# A nanobody against the helices and loops of 7,8-dihydroneopterin aldolase

The most distinctive residue of this site on 7,8-dihydroneopterin aldolase was a helical leucine, covered by a cluster of leucines from the nanobody. All structures and effects on binding described here were computed, with none measured at the bench.

Target: MDTMTLNGMKFYGYHGVFAEENKLGQQFWVDLVLRMDLEKAAQSDDLNESINYAELHALTKKIVEGPPCKLIEALAGRIASSLLQTYTGIHELTVRVTKPNPPFDIHFDGVVVELRRKRDEHGQIVPV

Starting nanobody: QVQLVESGGGMVQPGGSLRLSCAASGFTFSSYSMAWVRRAPGKGPEWVSTILYDSLLTYYADSVKGRFTISRDNAKNTLYLQMNSLKPEDTALYYCARNGGIYRLRSESGLDYWGQGTQVTVSS

The predicted pose of the binder on its target:
């Protein structure tokens, strides 16, 4: 199935379990891989046959810069649920959230959580 | 089946205000983004505003931005449009519509169910 990918969206957020993270914040990176049918857009050059990347970015930004999560797993889940609920043309969504500079371990290049979600036959957002 | 029933239209002088309501039934209202669309006499449909299923984001046509406010009450299955500073060019039949939208939030394309509309007339 065809894909649309948004790479390296960078946001400032307050997610984390430590009070310092919730007070001072830090950078979070988000990558999205949308599995969707792009054939009609490719043939027609019609904007209505594809998703507006600015809308994807704005919705992701609102979630990441909104109420904080303790876990980046929960943040990734919230992004996945919101996008899949908003755009029925997304068949499957991969959300990758990176915390590049966590405050306690400077010996690695951050932590990455990657979730893959779909909509089941009842409309529920479930793991692939 | 899906039903959308608009109310709150009427006649108002320029600069006035109206609040439109839309009662939704026959579907899970809280699962769908919703829109207002208007049709002026002799013209095609013009998208006015969209609100996401959870109200996280709202969108407005440039012609109404700053004057109109879309909102929803998912507990009451009701969509609203507060219209302030009304102008004669706002005269139209206003429709509540459900976004069955595959890809787009800021157009009438992808709106799958429409109400019958409520008339708004702005004139001296």
């Amino acid at each position: 199935m065809d894909t649309m990918t948004l790479n390296g969206m960078k946001f400032y957020g307050y997610h984390g379990v430590f009070a310092e993270e919730n007070k001072l914040g830090q950078q979070f990176w988000v990558d999205l891989v949308l599995r969707m049918d792009l054939e009609k857009a490719a043939q027609s050059d019609d904007l209505n046959e594809s998703i507006n990347y600015a809308e994807l970015h704005a919705l992701t930004k609102k979630i990441v810069e909104g109420p904080p999560c303790k876990l980046i797993e929960a943040l990734a889940g919230r992004i996945a649920s919101s996008l899949l609920q908003t755009y029925t043309g997304i068949h499957e969504l991969t959300v990758r959230v990176t915390k590049p500079n966590p405050p306690f371990d400077i010996h690695f290049d951050g932590v990455v959580v990657e979730l893959r979600r779909k909509r089941d036959e009842h409309g529920q957002i479930v793991p692939v | 089946q899906v039903q959308l029933v608009e109310s709150g239209g009427g006649m108002v002088q320029p600069g006035g205000s109206l609040r439109l309501s839309c009662a939704a039934s026959g579907f899970t209202f809280s699962s769908y983004s919703m829109a207002w669309v208007r049709r002026a006499p002799g013209k095609g449909p013009e998208w006015v505003s969209t609100i996401l299923y959870d109200s996280l984001l709202t969108y407005y046509a440039d012609s109404v931005k700053g004057r109109f406010t879309i909102s929803r009450d998912n507990a009451k299955n009701t969509l609203y449009l507060q219209m302030n500073s009304l102008k004669p060019e706002d005269t139209a039949l206003y429709y509540c519509a459900r976004n069955g939208g595959i890809y787009r939030l800021r157009s009438e394309s992808g709106l799958d169910y429409w109400g019958q509309g409520t008339q708004v007339t702005v004139s001296s």

Residues are numbered sequentially along each chain, without an antibody scheme. That leucine was target L59, and binder L52, L56 and L57 met it from CDR2. CDR3 lay across the neighbouring loops and helices, with binder Y103 against target M36 and E49 to I51, and binder L105 against target E55, T86 and Y87. Each trial was built on the best design so far, the current lead, and compared with it.

## The CDR3 centre and the CDR2 leucines

Trial 1 combined R104D and L105H in CDR3, and was expected to reduce affinity sharply. The arginine had hydrogen-bonded to the backbone of target L47 and S50, while the leucine had rested on E55, T86 and Y87. The variant could not be placed reliably. An acid near target glutamates and a polar ring in place of leucine were both plausible liabilities, but their effects were not separated.

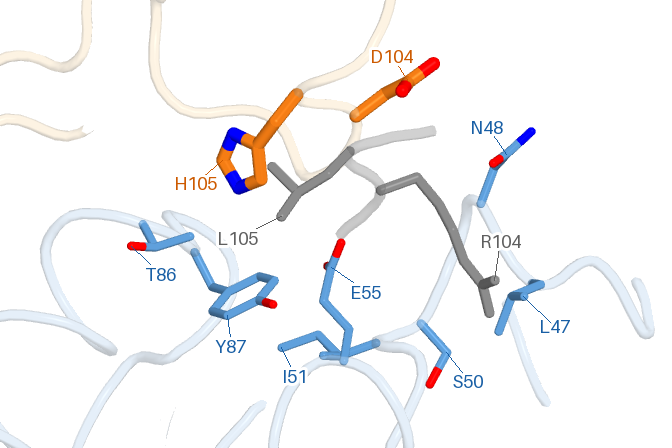
Binder R104D and L105H near target L47, S50, E55 and Y87, with old side chains gray, new ones orange and target residues blue. In every panel, a dashed line is a polar contact in that particular model; the description keeps to bonds found in a majority of the models.

Trial 2 made L56V in CDR2, with a large reduction in affinity expected. The leucine had spanned target L59, K62 and I63, and the valine variant gave no trustworthy pose. Valine is also hydrophobic but is shorter and branches nearer the backbone, so reach probably mattered on this helix.

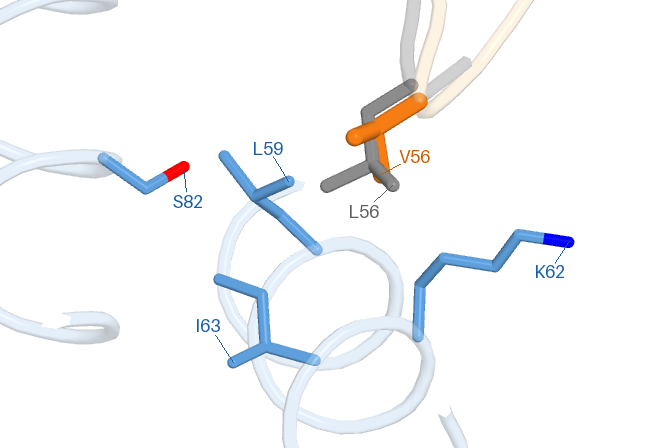
Binder L56V beside target L59, K62, I63 and S82.

In trial 3, L52I in CDR2 and R106Q in CDR3 were together expected to enhance affinity, and both were carried forward. Isoleucine kept the contact with target L59. Glutamine hydrogen-bonded to target E55, which the arginine had only grazed. Binder L57 also reached target A58, and the backbone of binder L105 bonded to E55. The pair seemed to seat the nanobody more closely along the helix, though neither edit could be credited alone.

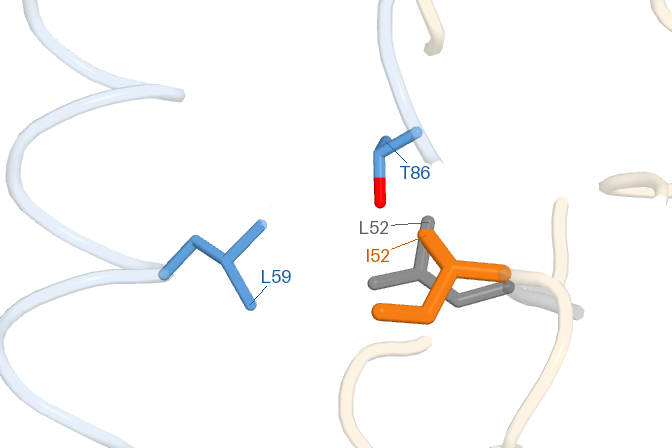
Binder L52I with target L59 and T86.

## The surface around target N48 and E49

S109Y, the CDR3 edit of trial 4, was expected to enhance affinity and joined the current lead. Serine had touched target N48. Tyrosine kept that contact and added a hydrogen bond to E49, presumably because its ring carried the hydroxyl far enough to meet the glutamate.

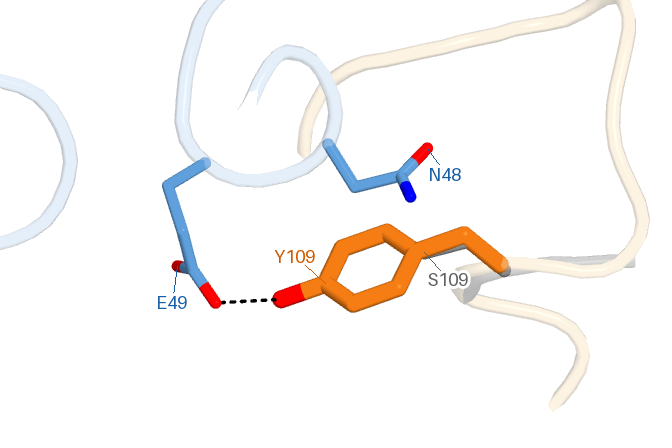
Binder S109Y with target N48 and E49.

Trial 5 tried Y109P at the same position, and affinity was expected to fall steeply. Proline still lay against target N48, but the bond to E49 was gone. It offered no hydrogen-bond donor, and its constrained backbone may also have suited the loop poorly.

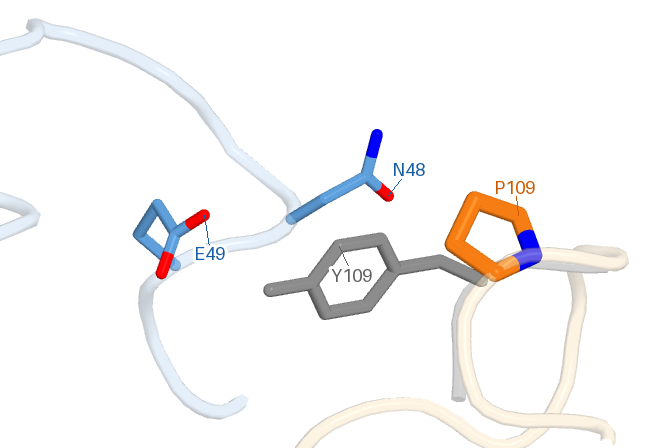
Binder Y109P next to target N48 and E49.

Y103R, in trial 6, was expected to reduce affinity greatly. This CDR3 tyrosine had nestled against target M36, E49, S50 and I51. Arginine instead bonded to the backbone of D37 and E49 and paired its main chain with target N52, while binder G101 lost its main-chain pairing with target T88. The new polar contacts apparently could not repay the loss of a broad aromatic surface.

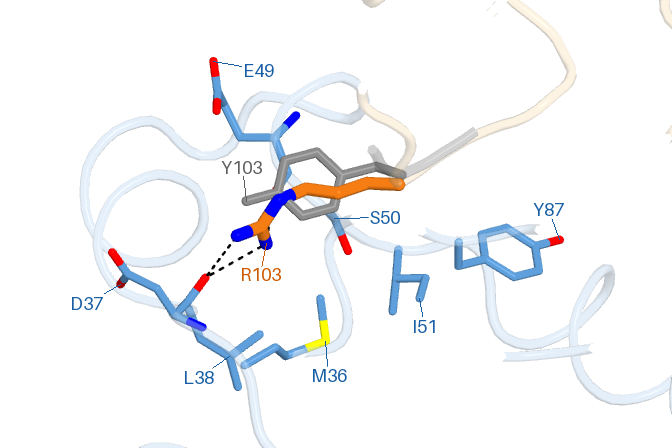
Binder Y103R among target M36, D37, E49, S50 and I51.

## Target E55 and its surroundings

Trial 7 introduced Y59R in the binder's CDR2 and was expected to leave affinity about the same. The tyrosine had leaned on target E55, whereas arginine only brushed A54 and A58, and binder Q106 lost its hydrogen bond to E55. Those losses did not explain the neutral result, though the position looked tolerant. The current lead kept tyrosine.

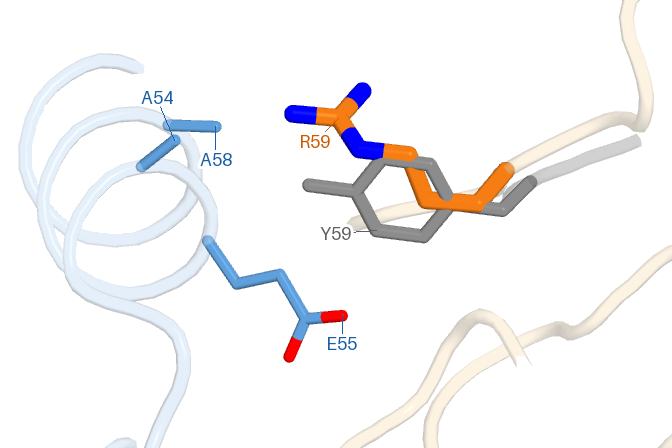
Binder Y59R near target A54, E55 and A58.

For trial 8, which paired L105M with Y109L in CDR3, much reduced affinity was expected. Methionine reproduced the leucine's contacts with target E55, T86 and Y87, including the backbone hydrogen bond. Leucine at binder position 109 still touched target N48 but lost the bond to E49. That was the visible difference, although the more flexible methionine could have carried a cost too.

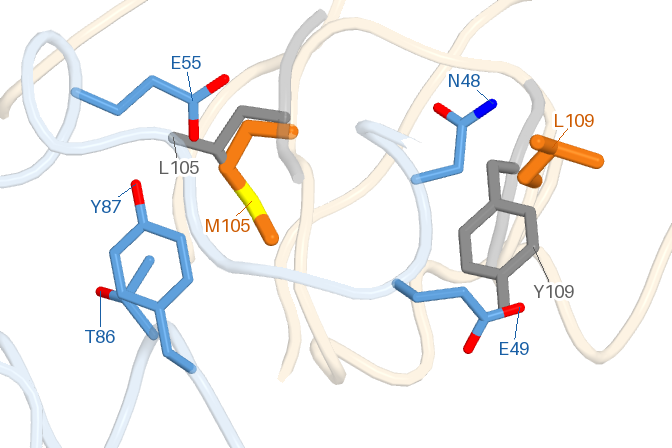
Binder L105M and Y109L with target N48, E49, E55, T86 and Y87.

Trial 9 brought S33H in CDR1 together with R104Y in CDR3, with little change in affinity expected. Histidine lay against target T86 and bonded to its backbone, where serine had scarcely reached. Tyrosine gave up the arginine's bond to target L47, but had a main-chain bond with S50 and covered L47, N48, N52 and E55. Elsewhere, binder Y53 replaced S31 in bonding to target Q85, and packing on target S82 and I63 was lost. Gains and losses may have cancelled, and neither edit was kept.

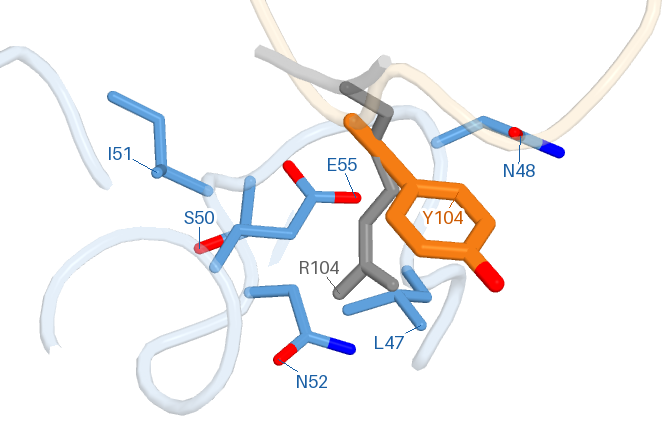
Binder R104Y among target L47, N48, S50, N52 and E55.

## Across the site, from target N48 to G89

S31H in CDR1 and Y109D in CDR3 made up trial 10, which was expected to reduce affinity. Histidine preserved the backbone hydrogen bond to target Q85. Aspartate touched and bonded to target N48 but lost the link to E49, whose like charge may have repelled it. A contribution from the histidine could not be excluded.

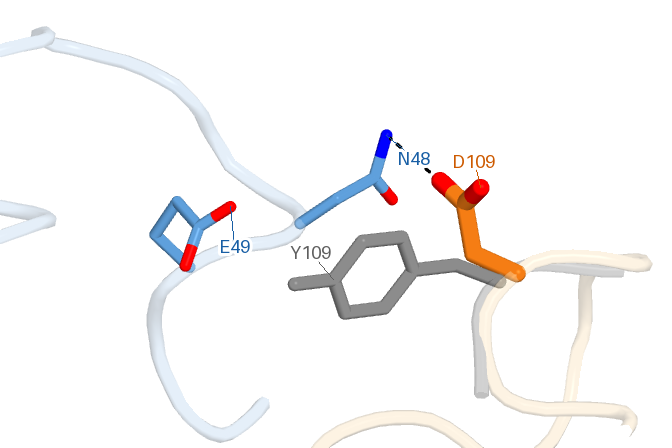
Binder Y109D beside target N48 and E49.

Trial 11 combined L57G in CDR2 with G101S in CDR3, and a severe reduction in affinity was expected. The leucine had covered target A58, L59 and K62, and the glycine's backbone had bonded to T88. No dependable pose emerged for the variant. Removing the leucine side chain probably uncovered the helix, and serine may have restricted a turn that glycine allowed.

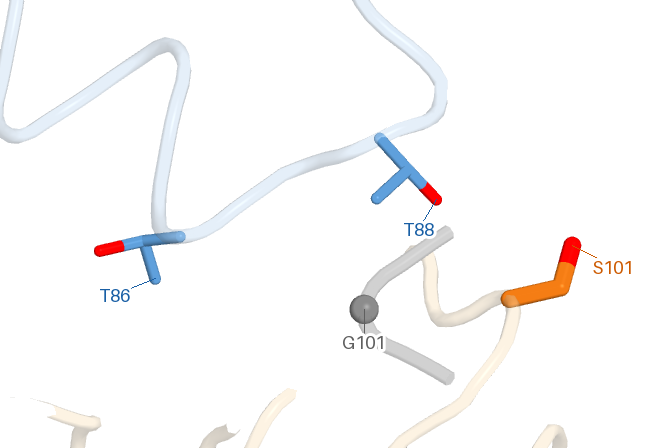
Binder G101S near target T86 and T88, with the variant laid onto the earlier design's pose.

With L56W in CDR2 and Y103M in CDR3, trial 12 was expected to reduce affinity substantially. The leucine had fitted against target L59, K62 and I63, and the tyrosine against M36 and E49 to I51. The variant's placement was too uncertain to assign contacts. Tryptophan may have been too bulky for the helix, or methionine a poor substitute for a flat ring.

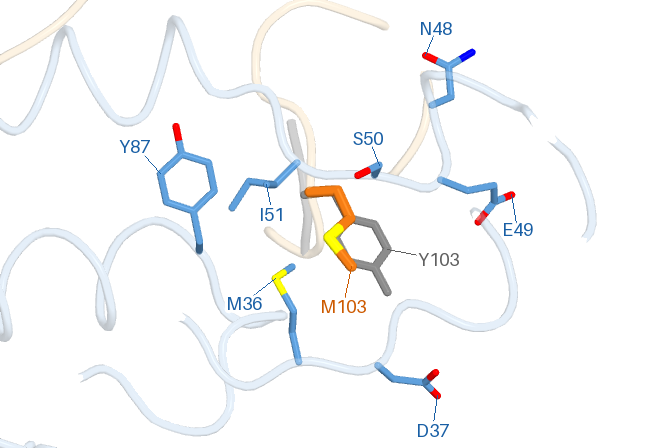
Binder Y103M with target M36, E49, S50 and I51.

Trial 13 put Y103R and Y109P together, and the expected affinity was far lower. Arginine bonded to the backbone of target D37 and E49 and retained packing on E49 and S50, but not on M36 or I51. Proline touched N48 without bonding to E49. Each edit had been costly alone, and there was no sign that one rescued the other.

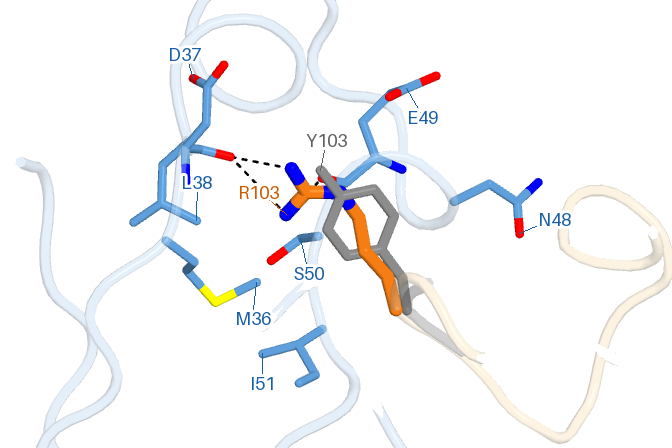
Binder Y103R beside target M36, D37, E49 and S50.

The CDR3 edits of trial 14, I102T and Y109R, were expected to reduce affinity. Threonine kept the main-chain bond to target G89 and added packing there, while binder Y103 gained contacts with target D37 and G89. Arginine stayed against target N48 and exchanged the E49 hydrogen bond for a salt bridge with D46. The contacts alone did not explain the decline, though it fitted a preference for tyrosine at binder position 109.

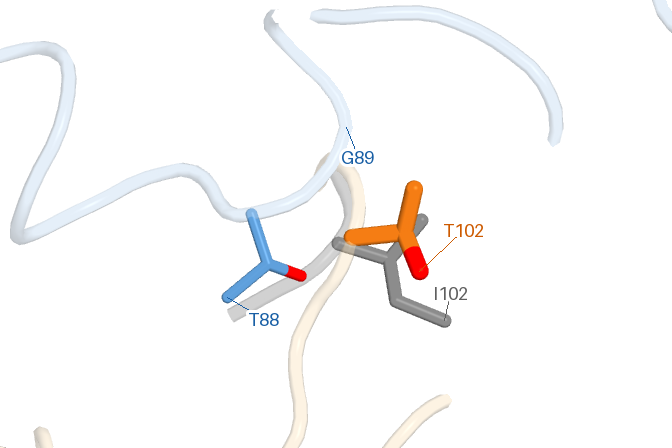
Binder I102T with target T88 and G89.

## The target loops at T88 and S50

Trial 15 made G100L in CDR3, an edit expected to enhance affinity, and it entered the current lead. Glycine had offered target T88 only a backbone hydrogen bond. Leucine kept it, paired main chain with main chain, and packed against the threonine. Binder G101 lost a bond to T88, but binder Y103 gained a main-chain bond to target N52 and binder Q106 settled against target E55. The side chain probably added surface while steadying the loop.

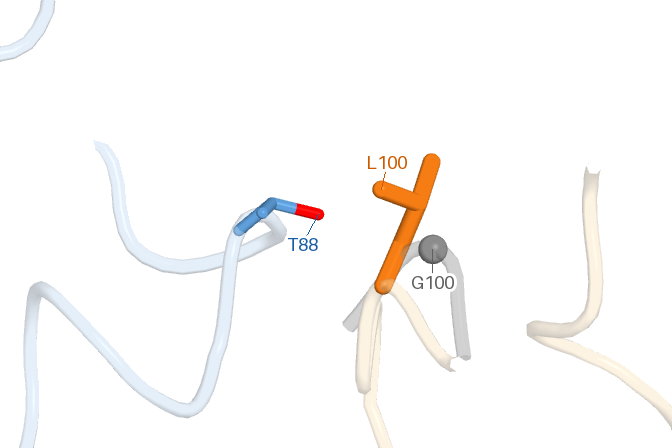
Binder G100L beside target T88.

In trial 16, R104S in CDR3 was expected to leave affinity essentially unchanged. Serine lost the arginine's packing on target L47 and N52 and its bond to L47, but had a main-chain bond to S50 and a hydrogen bond to E55. Nearby contacts shifted both ways: binder I52 reached target T86, for example, while binder L56 left target L59. As with tyrosine here, the result suggested that the positive charge was dispensable. The edit was not kept.

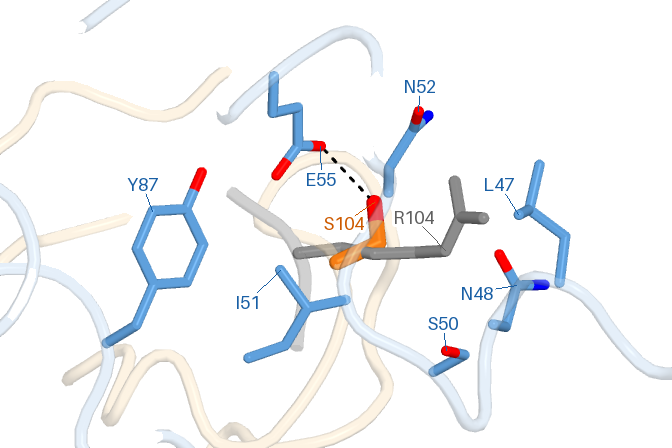
Binder R104S among target L47, S50, N52 and E55.

## The whole interface

The best design carried L52I, G100L, R106Q and S109Y. Its interface was modelled with confidence, and the edits together were expected to enhance affinity greatly over the start.

Final nanobody: QVQLVESGGGMVQPGGSLRLSCAASGFTFSSYSMAWVRRAPGKGPEWVSTIIYDSLLTYYADSVKGRFTISRDNAKNTLYLQMNSLKPEDTALYYCARNLGIYRLQSEYGLDYWGQGTQVTVSS

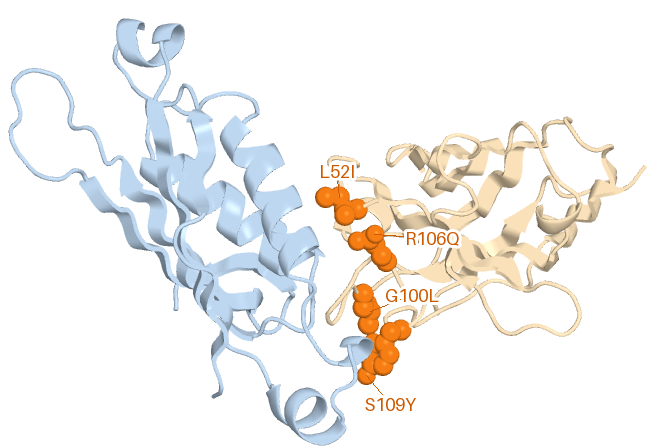
The whole final complex, with the target pale blue, the binder pale orange and side chains that differ from the start as orange spheres.

On the target helix bearing L59, K62 and I63, the predictions favored medium-sized aliphatic side chains: binder I52, L56 and L57. Valine at binder position 56 was poor on its own, while tryptophan there and glycine at 57 appeared in strongly disfavored pairs.

In CDR3, the predictions favored leucine at 100 against target T88, tyrosine at 103 against target M36, E49 and S50, and tyrosine at 109 beside target N48. The last of these no longer showed its bond to E49 in the final model, so the ring's shape may have mattered as well. Binder L105 and Q106 supplied packing and hydrogen bonds at target E55, though neither was tested alone. Binder positions 59 and 104 were more forgiving, with aspartate at 104 still suspect. Above all, the predictions favored keeping the CDR2 leucines and the tyrosines at 103 and 109, and avoiding proline at 109 or charged replacements for those rings, even when these offered new polar contacts.